Student: The target is a profilin-3-like protein from flatfish (Pleuronectoidei). Its site is a mostly helical surface, formed by the C-terminal helix and a stretch near the N-terminus.

The target sequence is: MSWDGYISNLMAPTASGKIVTSEAAICGIECLSVWAATQGYRSISTDEIRTLVGPRNNFSSCGPKVAGIKTMLLVDKMDDETAYSLNLKTVTDTDGQRYNLCVGKSLKALLVLKGVVGDVGGDLSAKMFTMVDYLKKNNM

The starting design, a 64-residue minibinder, is: QSEKERLEEQLPIFAAAYEEQKKLLQKAEENGGSEEAVARLRRRLAQYQAWFANMQRELEELEQ

A model of the two together, with the target as the first chain:
Amino acid sequence: MSWDGYISNLMAPTASGKIVTSEAAICGIECLSVWAATQGYRSISTDEIRTLVGPRNNFSSCGPKVAGIKTMLLVDKMDDETAYSLNLKTVTDTDGQRYNLCVGKSLKALLVLKGVVGDVGGDLSAKMFTMVDYLKKNNM
Amino acid sequence: QSEKERLEEQLPIFAAAYEEQKKLLQKAEENGGSEEAVARLRRRLAQYQAWFANMQRELEELEQ
């Protein structure tokens, strides 16, 4: 399956038919660049990827940027094998909206999901766990 | 390697991952796991099922 195929799976509805993901990106951990993404996440920068793959002890006081948008840390369980997820919330945008984000990493890839408006963090985390677990089992 | 062959190789690995999570859910339900833990595992299982259905549909399209 191509990386674009993995993006399609991340963007697909949940089993109940609910759309929960608005943007997705898959980035190379070594090359620090976007391998595949939806339109809005093609702008994720090398510096942003480096921050997300590096030490995260700072995130509780200074959240990372993703596609230029500042975030706040909710929960960091990215290295936890029972979760594989870093949960973030965007700052309030000019329309008064905040979005759940979920970040995970496999052996070779960093994955970033942006939720639709609403309480979708749990659904994003389920997609992230499933994808990271699968990629790790494929040595990807 | 063709896309069909890649999907056929991936399906057994995916099935094994699904069965592993199914066992964890069964244990949580039997041992009185918290409602949150059970809900989280059910949501993951549903995501595996949805992804498997997408892969099967993709494979059927490639067989045309």

Tutor: Every structure and outcome here is predicted, and none rests on a binding measurement. Mutations are always in the binder, each made on the working design, the best so far.

Student: E3, in the binder's first helix, only grazes target M1 and S2. Does the binder bind better with E3M?

Tutor: No, it is predicted to bind about the same, so the working design stays. The methionine finds no lasting partner, which suggests this position contributes little.

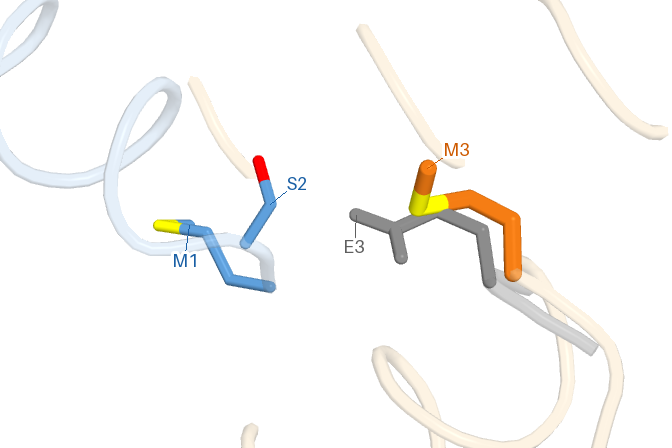
E3M near target M1 and S2, with the old side chain gray, the new one orange and target residues blue. Throughout, dashed lines are the polar contacts of just the one model drawn; the text goes by what most predictions agree on, which may be fewer bonds.

Student: I13 rests against target K137 and N138, and Q21 against F129. Would a design with I13N and Q21L outcompete the working design?

Tutor: No, it is expected to lose badly. No reliable bound arrangement emerges, so there are no new contacts to interpret. Asparagine may be too polar to replace isoleucine, but either mutation could be responsible.

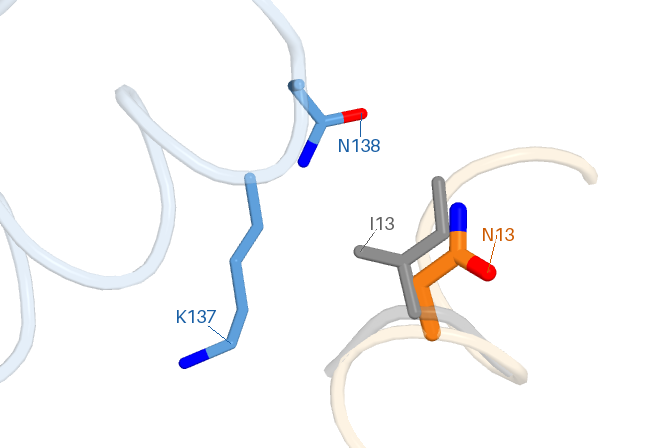
I13N, overlaid on the earlier design's pose, with target K137 and N138.

Student: M55, in the second helix, just brushes target M1. Is M55E harmful or helpful?

Tutor: Very helpful, by prediction, and this becomes the working design. E55 hydrogen-bonds to target N9, while binder Q47 gains contact with A126 and binder A17 leaves K137. A polar partner for the N9 amide probably serves better than a loosely placed hydrophobic chain.

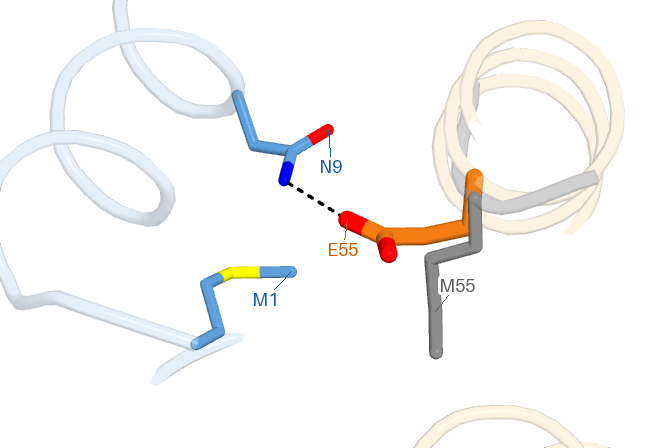
M55E with target M1 and N9.

Student: W51 lies against target Y6, N9, T130, M131 and Y134. What's the likely effect of W51F?

Tutor: A large loss in predicted binding, so W51 stays. Phenylalanine keeps N9, M131 and Y134 but loses Y6 and T130. Its smaller ring probably fills the space between the target's helices less completely.

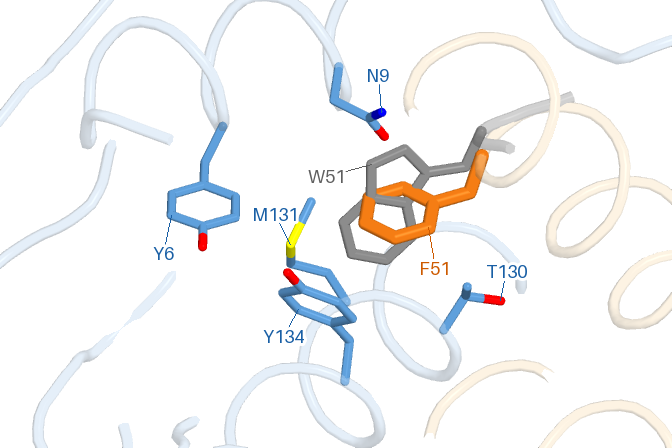
W51F with target Y6, N9, T130, M131 and Y134.

Student: Y48 touches target T130 and hydrogen-bonds to D133. Does the binder bind better with Y48F?

Tutor: No, the prediction is far worse, and Y48 is kept. The variant cannot be placed on the target with confidence. Only the hydroxyl is removed, so its bond to the D133 carboxylate looks like an important anchor.

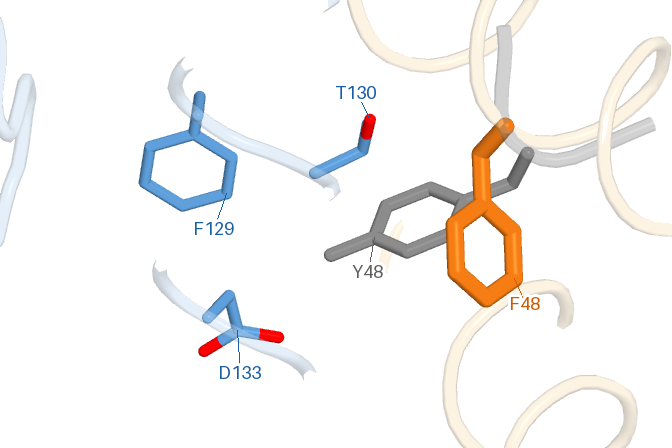
Y48F, overlaid on the earlier design's pose, with target F129, T130 and D133.

Student: F14 leans on target Y134, and A50 on target A15. Would F14L with A50S outcompete the working design?

Tutor: Yes, it is predicted to, and both mutations carry forward. L14 still meets Y134 and S50 still meets A15, so the contacts don't explain the gain. Leucine may fit the tyrosine ring more comfortably, but this design cannot divide the credit.

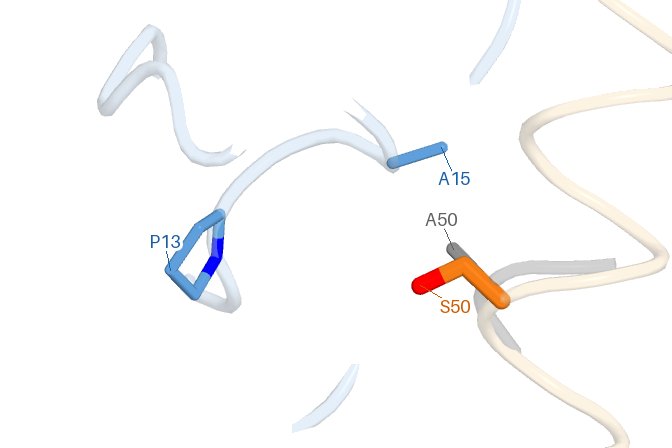
A50S with target P13 and A15.

Student: R43 lies along target G122, D123 and A126, forming a salt bridge with D123. R44 touches A126 and F129 and hydrogen-bonds to the target's T82 backbone. Is R43L with R44L harmful or helpful?

Tutor: Very harmful, the prediction says, so both arginines stay. The leucines retain most of the packing, but neither can make those polar bonds. That may be the cost, despite new hydrogen bonds from binder R40 to target G122 and S125.

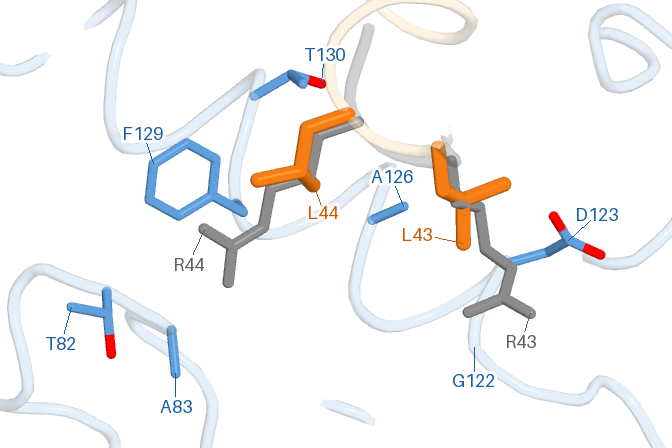
R43L and R44L with target T82, G122, D123, A126 and F129.

Student: Q47 sits against target K127 and T130. What's the likely effect of Q47S?

Tutor: Computed binding drops sharply, so Q47 remains. Serine gains a hydrogen bond to T130 but no longer reaches K127. Glutamine's length seems to be worth more than the added bond.

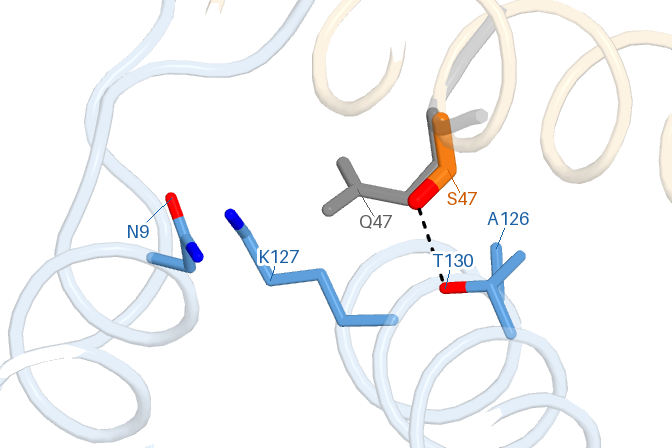
Q47S with target N9, A126, K127 and T130.

Student: A53 has no lasting contact with the target. Does the binder bind better with A53R?

Tutor: No, modelled binding is about the same, and the working design is unchanged. Arginine finds no partner either, presumably because the position lies outside the interface.

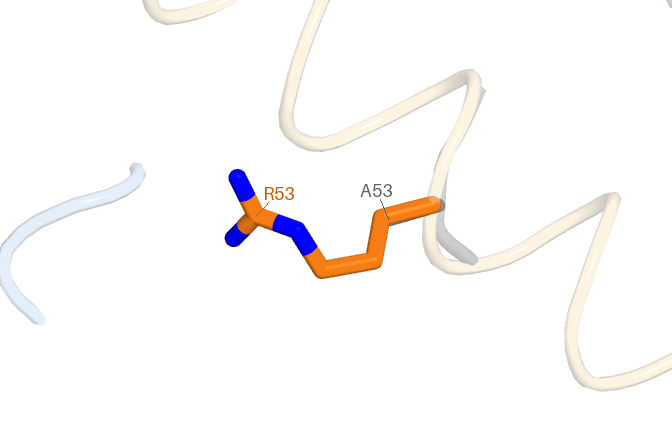
A53R, with no target residue close enough to be drawn.

Student: E9 makes no stable target contact, while W51 now touches target Y6, N9, M131 and Y134. Would E9A with W51F outcompete the working design?

Tutor: No, it is expected to lose, and neither is kept. Binder A9 stays free, and F51 keeps the same partners, although binder R43 loses its salt bridge and S50 leaves target A15. A smaller ring can touch the same residues while covering less of them, which would fit the earlier W51F result.

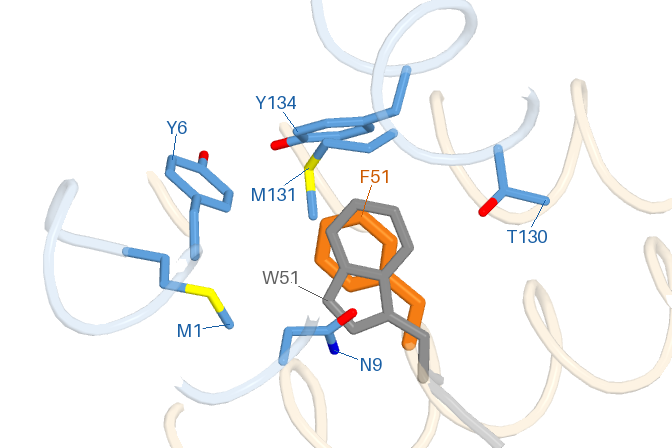
W51F with target M1, Y6, N9, T130, M131 and Y134.

Student: Q10 rests on target Y134 and hydrogen-bonds to it. Is Q10D harmful or helpful?

Tutor: Harmful, by prediction, so Q10 stays. Aspartate keeps both interactions, leaving no obvious cause in the contacts. A shorter, charged side chain may pay more to shed its water beside the ring.

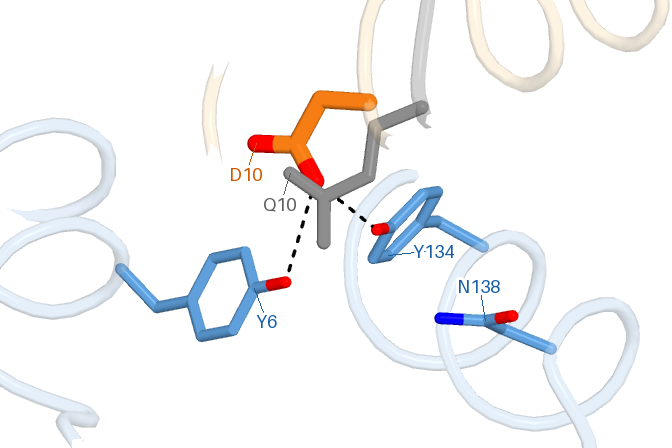
Q10D with target Y6, Y134 and N138.

Student: R43 has its salt bridge to target D123 and touches G122 and A126, while Q47 meets K127 and T130. What's the likely effect of R43L with Q47S?

Tutor: A loss in predicted binding, so both are dropped. L43 gives up the salt bridge and A126. S47 touches A126 and bonds to T130, but again misses K127. The loss is milder than with Q47S alone, so it doesn't show that R43L is itself harmful.

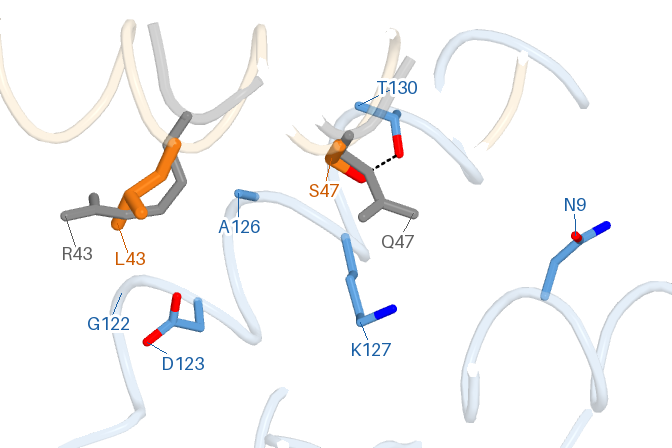
R43L and Q47S with target G122, D123, A126, K127 and T130.

Student: I13 now nestles against target Y134 and N138. Does the binder bind better with I13F?

Tutor: No, it is computed to bind far worse, and I13 stays. The binder adopts a different pose, with F13 against target L74, V75, N87 and G121. The bulky ring may not fit where isoleucine sits.

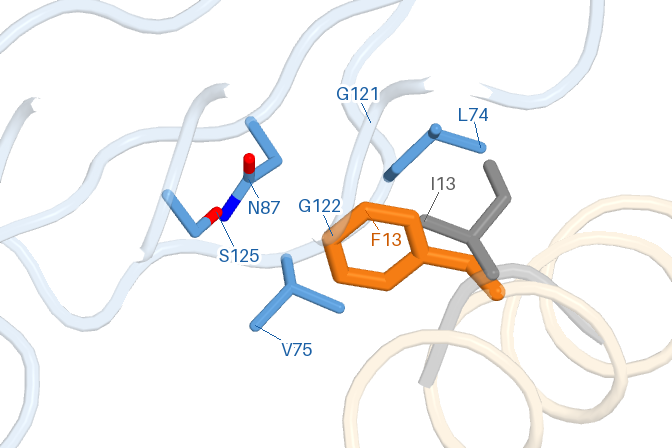
I13F, with the old binder overlaid on the new pose, near target L74, V75, N87 and G121.

Student: L7 has no regular partner on the target, and Q10 touches and bonds to Y134. Would L7H with Q10D outcompete the working design?

Tutor: No, it is predicted to lose, so neither carries forward. H7 makes no lasting contact, and D10 still touches and bonds to Y134. The result resembles Q10D alone, making aspartate the likelier cause.

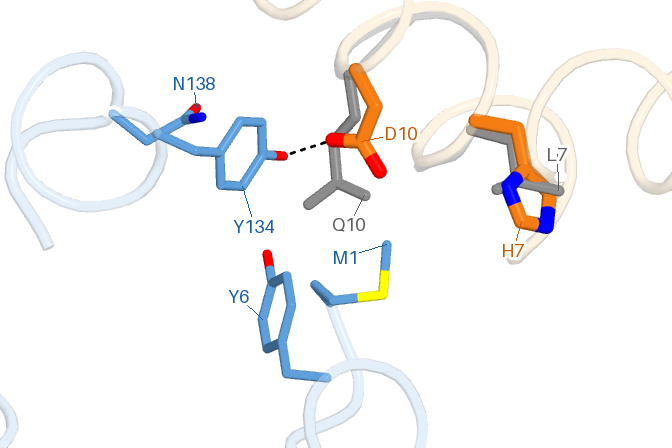
L7H and Q10D with target M1, Y6, Y134 and N138.

Student: Q47 contacts target K127 and T130, and W51 contacts Y6, N9, M131 and Y134. Is Q47S with W51F harmful or helpful?

Tutor: Strongly harmful in the prediction, so the working design stands. S47 touches A126 and bonds to T130 without reaching K127, while F51 keeps tryptophan's partners. Both side chains shrink, and a hydrogen bond gained between binder N54 and target N9 apparently cannot compensate.

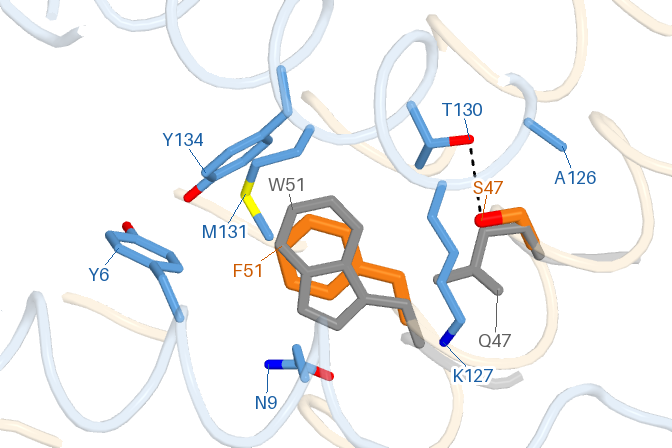
Q47S and W51F with target Y6, N9, A126, K127, T130, M131 and Y134.

Student: L14 lies against target Y134. What's the likely effect of restoring phenylalanine with L14F?

Tutor: A large loss in expected binding, so L14 stays. F14 also touches Y134, so the difference may lie in shape. Because S50 is unchanged, this isolates position 14 and points to leucine as the source of the earlier paired gain.

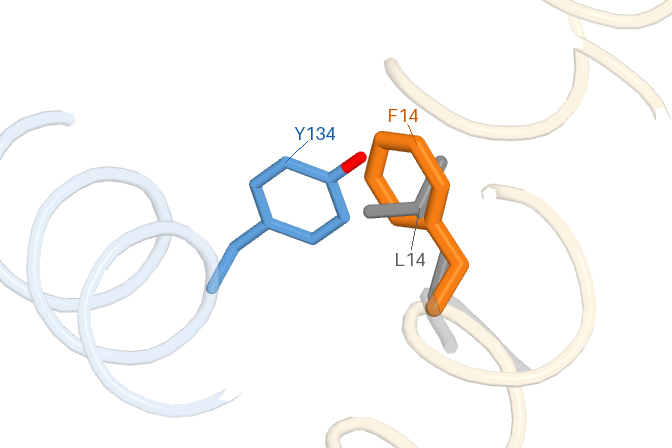
L14F with target Y134.

Student: Which design comes out best overall?

Tutor: The one carrying F14L, A50S and M55E. It is predicted to bind far better than the start, with a confidently modelled interface.

Its sequence is: QSEKERLEEQLPILAAAYEEQKKLLQKAEENGGSEEAVARLRRRLAQYQSWFANEQRELEELEQ

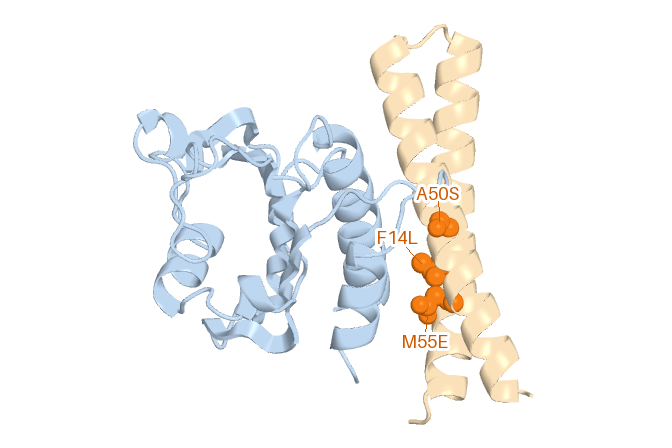
The whole final complex, with the target pale blue, the binder pale orange and the side chains that differ from the start as orange spheres.

Student: So what does this target want from a binder?

Tutor: The predictions favor a close fit around target Y134. On the binder's first helix, that means glutamine over aspartate at 10, and aliphatic side chains over phenylalanine at 13 and 14. Nearby, binder E20 forms a salt bridge with target K137, though no mutation tests it.

On the second helix, they favor tryptophan's broad ring at 51, tyrosine at 48 with its hydroxyl toward target D133, and glutamine at 47, long enough to reach target K127. Arginines at 43 and 44 do better than a pair of leucines, though their separate shares are unresolved. Glutamate is favored over methionine at 55, but its bond to target N9 is not a steady feature of the final interface, so the reason is uncertain. S50 has no demonstrated benefit of its own.

The predictions argue against shrinking 47 or 51, removing the hydroxyl at 48, or putting phenylalanine at 13 or 14. The mutations at the outlying positions 3 and 53 make little predicted difference.